# Side-chain replacements in a nanobody against a Leisingera transcriptional regulator

The starting design was a 121-residue nanobody directed at a winged helix-turn-helix transcriptional regulator from an unclassified Leisingera.

Target, possibly one domain of the protein: MTDHSPEICRSECLLNGALEFFGDCWSLLIVRDLLQGPKQFSQILRMEEGISTGTLTNRLSRLVSLGVLARQVCENDRRAVSYELTDKGRALEPVLLEMALWMAEHTDTEFPPEDLEMLHGRAREICQTRMNRDG

Starting nanobody: QVQLVESGGGLVQAGGSLRLSCAASGYTGSILSIGWFRQAPGKEREGVAAMFEFLGLTLYADSVKGRFTISRDKGKNTVYLQMDSLKPEDTATYYCAALVATGRFSSSVHWGQGTQVTVSS

Residues are numbered sequentially along each chain, without an antibody numbering scheme. All structures and binding outcomes here came from computation, not measurement.

The nanobody's CDR2 laid Phe52, Phe54, Leu55 and Leu59 against a largely hydrophobic, mostly helical surface of the target. CDR3 followed the target loop from Thr107 to Pro112, making backbone hydrogen bonds with its Asp108. Framework residues gathered around target Pro112 and Glu114, the latter forming a salt bridge with binder Arg45.

Each variant was built on and compared with the best design so far, called the reference.

## 1. F52N and S108H

Together, F52N and S108H were predicted to destabilize the complex greatly. In CDR2, Phe52 had rested against target Phe111, Asp115 and Leu119, whereas Ser108 in CDR3 had only grazed target Glu110. The variant could not be placed reliably on the target. Losing the aromatic ring seemed the likelier cause, but the replacements were not separated.

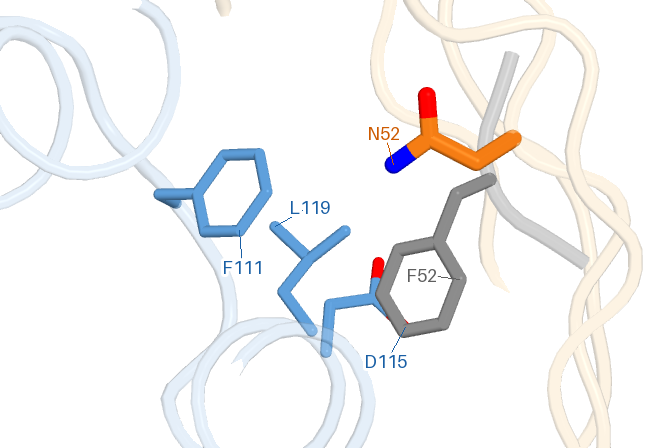
F52N beside target Phe111, Asp115 and Leu119, with the old side chain gray, the new one orange and target residues blue, as in all close-ups. Each close-up shows one of several predicted models, with close polar atoms joined by dashes; a bond that most other predictions lack is treated as absent in the text.

## 2. F54L and L57V

With F54L and L57V, the binder was expected to bind far more weakly than the reference. Phe54 had contacted target Ala100 and Leu119, while Leu57 lay at the fringe of target Glu93, Leu97 and Leu119. No dependable pose emerged. Both CDR2 positions stayed hydrophobic, so size or shape probably mattered, though this pair could not show where.

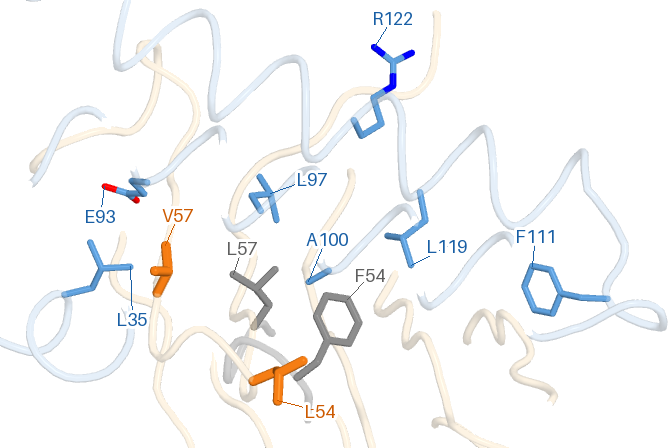
F54L and L57V among target residues including Glu93, Leu97, Ala100 and Leu119.

## 3. S33W

For the S33W variant, predicted binding strength fell sharply. Ser33 in CDR1 had made only glancing contact with target Phe111 and Asp115, and tryptophan left the binding mode uncertain. A light contact need not mean spare room: the indole may have crowded the interface.

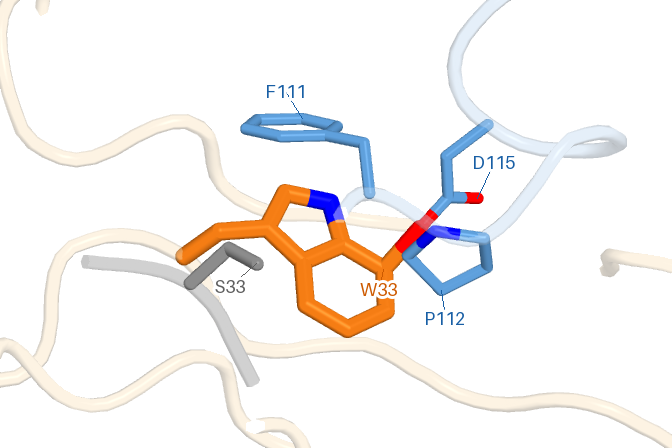
S33W near target Phe111, Pro112 and Asp115.

## 4. L55D

L55D gave a much looser predicted binder than the reference. Leu55 in CDR2 had nestled against target Leu96 and Leu97, but the aspartate variant had no convincing bound arrangement. Burying a carboxylate among leucines would cost hydration with little in return.

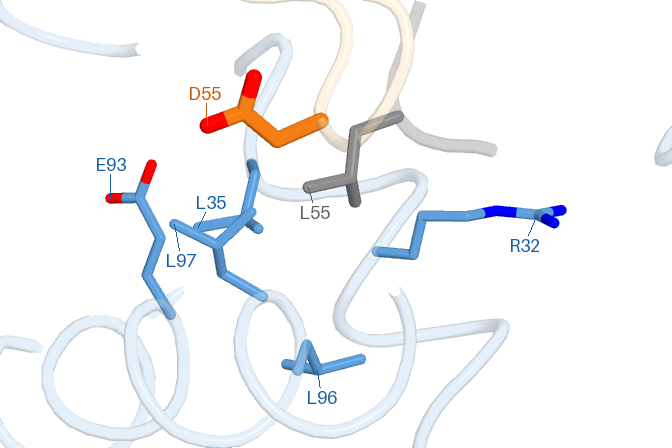
L55D with target Arg32, Leu35, Glu93, Leu96 and Leu97.

## 5. L55N

L55N strongly destabilized the modelled complex. Asparagine offered a neutral amide where leucine had met target Leu96 and Leu97, and again no trustworthy pose resulted. Charge alone therefore seemed not to explain the aspartate result; the site apparently needed nonpolar surface.

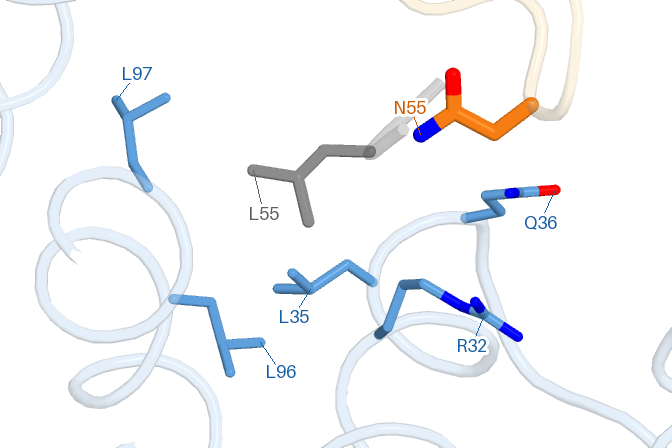
L55N, laid onto the earlier design's pose, with target Arg32, Leu35, Gln36, Leu96 and Leu97.

## 6. F54I

The binder carrying F54I was predicted to bind more strongly and became the reference. Isoleucine kept phenylalanine's contact with target Ala100 but exchanged Leu119 for Phe111. Elsewhere, binder Leu55 reached target Leu35, binder Leu57 settled on target Leu97, and binder Ser107 met target Thr109. The compact, beta-branched side chain may have let the loops sit closer.

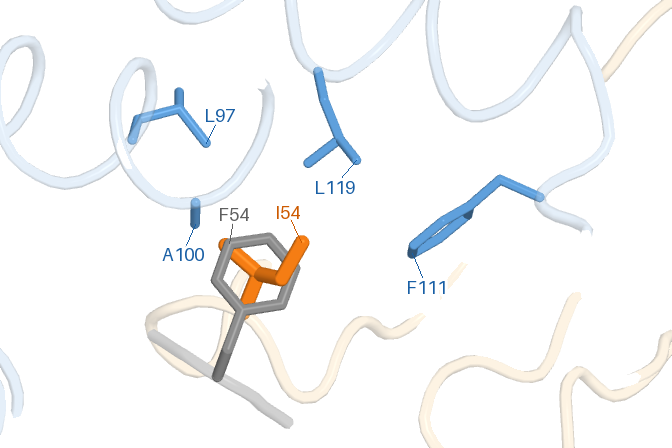
F54I with target Leu97, Ala100, Phe111 and Leu119.

## 7. G56Q

With G56Q, expected binding strength dropped steeply. Gly56 in CDR2 had just brushed target Gln36, and the glutamine variant could not be positioned with confidence. Glycine needs little space and permits unusual backbone angles, either of which might have mattered here.

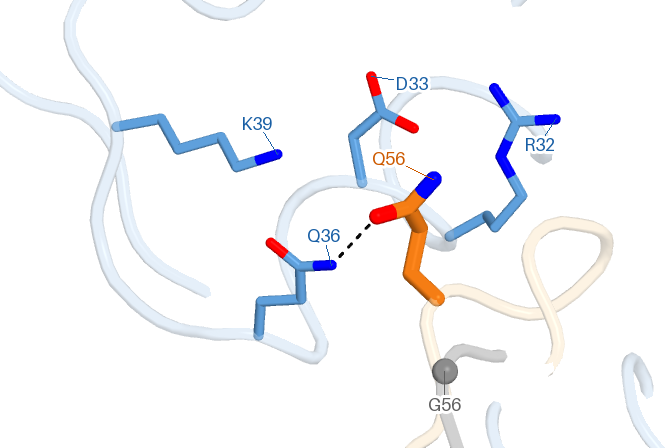
G56Q near target Arg32, Asp33, Gln36 and Lys39.

## 8. L55T

L55T made the binder much looser in the prediction. In the reference, Leu55 touched target Leu35, Leu96 and Leu97, and its backbone hydrogen-bonded to target Gln36. Threonine yielded no reliable complex. Like aspartate and asparagine, it was probably too small and polar for this leucine cluster.

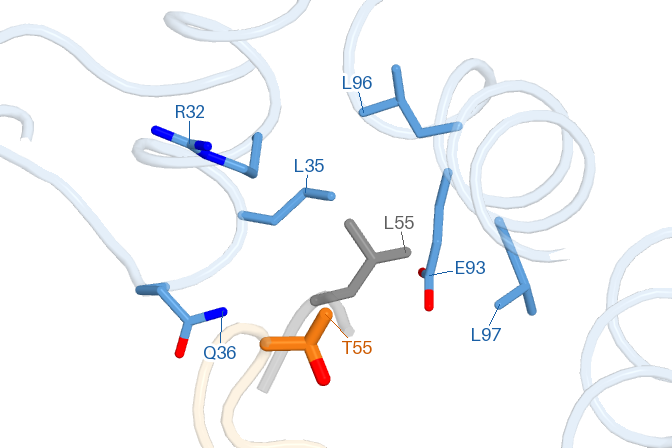
L55T, laid onto the earlier design's pose, with target residues including Leu35, Gln36, Leu96 and Leu97.

## 9. I54L

I54L was computed to destabilize the complex severely. Leucine retained isoleucine's contact with target Phe111 but lost Ala100. Binder Leu55 shifted onto that alanine, leaving target Leu35, Leu96 and Leu97, and a new hydrogen bond from binder Ser30 to target Glu48 did not compensate. Since these residues are isomers, shape was the likely cause. F54L might thus have sufficed to weaken variant 2.

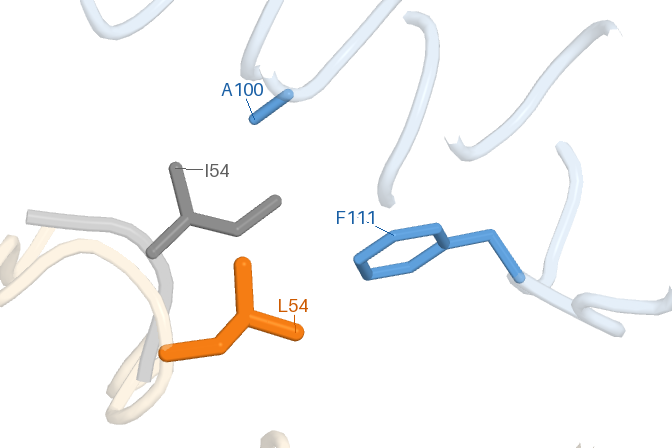
I54L with target Ala100 and Phe111, the old binder laid onto the new pose.

## 10. G56R

The G56R binder was expected to bind far more weakly than the reference. Arginine replaced the glycine lying lightly against target Gln36, and no credible pose was found. Neutral and charged long side chains had now fared alike, suggesting a limit of space or backbone geometry.

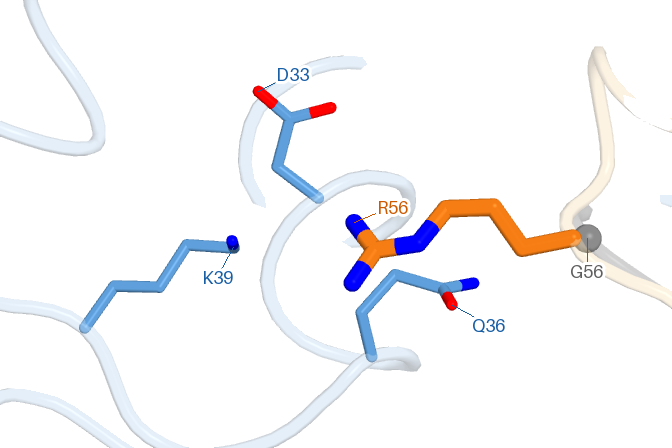
G56R, laid onto the earlier design's pose, with target Asp33, Gln36 and Lys39.

## 11. S107A and S108K

For the variant combining S107A and S108K, predicted binding strength grew, and it became the reference. In CDR3, Ala107 preserved serine's backbone pairing with target Asp108 and its contact with Thr109. Serine's hydrogen bond to the target Glu110 backbone gave way to one between the two backbones.

Binder Lys108 lay against target Glu110, which Ser108 had hardly reached. Their opposite charges may have helped, although no salt bridge was identified. Neither replacement could be credited alone.

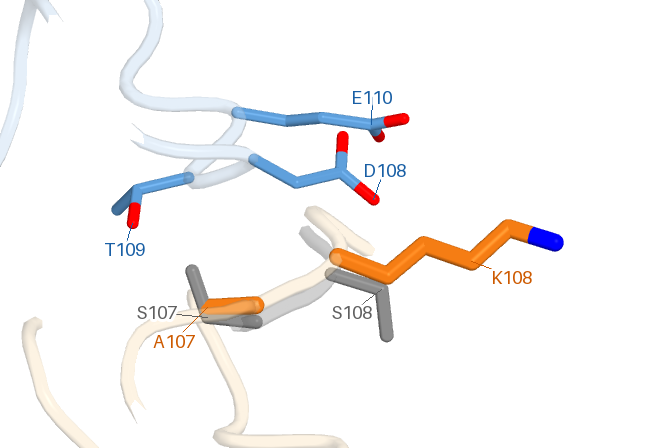
S107A and S108K along target Asp108, Thr109 and Glu110.

## 12. V109I

V109I gave about as tight a predicted binder as the reference, which kept its valine. This CDR3 position retained its contact with target Pro112, and isoleucine added packing and a backbone hydrogen bond with target Glu110. The contacts did not explain why these additions brought no clear gain.

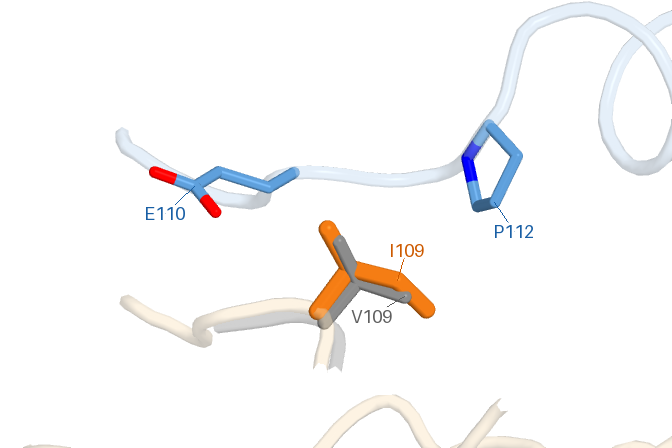
V109I with target Glu110 and Pro112.

## 13. L57Y

L57Y stabilized the modelled complex and was carried forward. Leucine had leaned on target Leu97. Tyrosine kept that contact, extended to target Glu93 and Arg122, and hydrogen-bonded to Glu93. A ring tipped with a hydroxyl plausibly suited this border between nonpolar and charged residues. The gain came despite binder Leu55 leaving target Leu35 and binder Phe105 losing a backbone hydrogen bond to target Thr107.

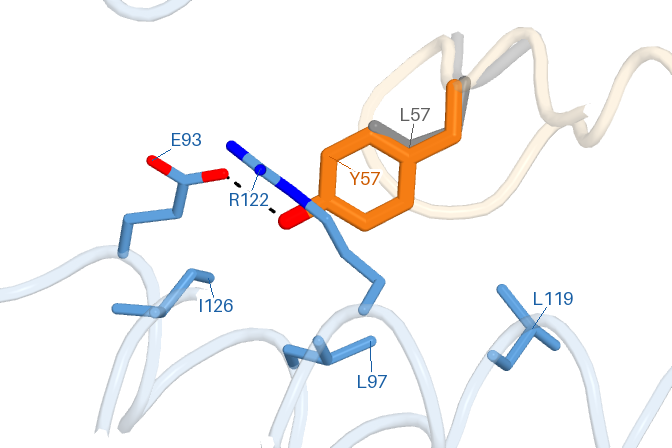
L57Y with target Glu93, Leu97, Leu119, Arg122 and Ile126.

## 14. L99K

With L99K, the binder was predicted to bind much more weakly than the reference. Leu99 in CDR3 had covered target Glu110 and Phe111. Lysine touched only Phe111, and binder Ala107 lost contact with target Thr109. Despite the nearby glutamate, no salt bridge formed, so the charge probably sat unpaired where a hydrophobe fitted better.

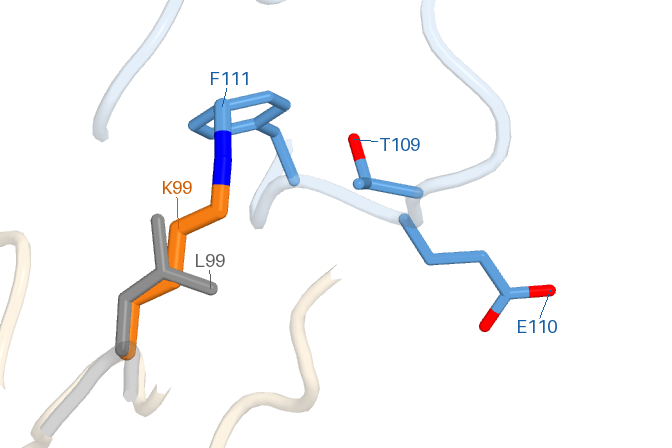
L99K with target Thr109, Glu110 and Phe111.

## 15. S33E and Y57M

Under S33E and Y57M, computed binding strength shrank drastically. Glu33 pressed more closely than serine on target Phe111 and Asp115, bringing like charges together. Met57 kept target Leu97 and Arg122 but lost tyrosine's packing and hydrogen bond with Glu93, while binder Leu55 regained target Leu35. Repulsion, the missing hydrogen bond or both could have been responsible.

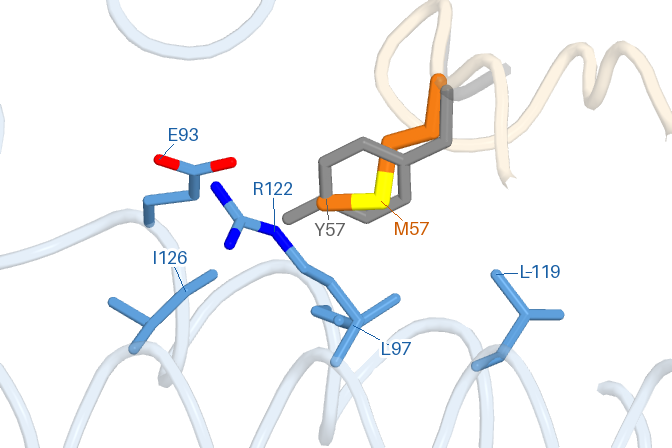
Y57M with target Glu93, Leu97, Leu119, Arg122 and Ile126.

## What this target wants from a binder

The best design was variant 13, carrying F54I, L57Y, S107A and S108K. It was predicted to bind far better than the starting nanobody, with a confidently modelled interface.

Final nanobody: QVQLVESGGGLVQAGGSLRLSCAASGYTGSILSIGWFRQAPGKEREGVAAMFEILGYTLYADSVKGRFTISRDKGKNTVYLQMDSLKPEDTATYYCAALVATGRFSAKVHWGQGTQVTVSS

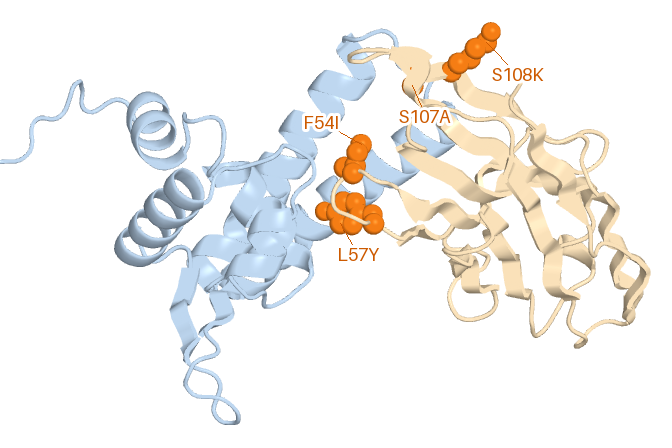
The whole final complex, with the target pale blue, the binder pale orange and side chains that differ from the start as orange spheres.

The predictions favored a well-shaped hydrophobic CDR2: isoleucine at 54 against target Ala100 and Phe111, leucine at 55 against target Leu96 and Leu97, and tyrosine at 57 reaching target Glu93 and Arg122. Binder Phe52 and Leu59 completed this surface around target Leu119.

In CDR3, they favored backbone pairing with target Asp108 and Glu110, alanine and lysine together at binder positions 107 and 108, leucine at 99, and either valine or isoleucine at 109. Binder Phe105 and the framework's Phe37, Arg45 and Trp111 stayed at the interface but were never varied.

The predictions disfavored leucine at binder position 54, small polar residues at 55, long side chains in place of Gly56, tryptophan at 33 and lysine at 99. Asparagine at 52, glutamate at 33 and valine or methionine at 57 also looked best avoided, though each appeared only alongside another replacement.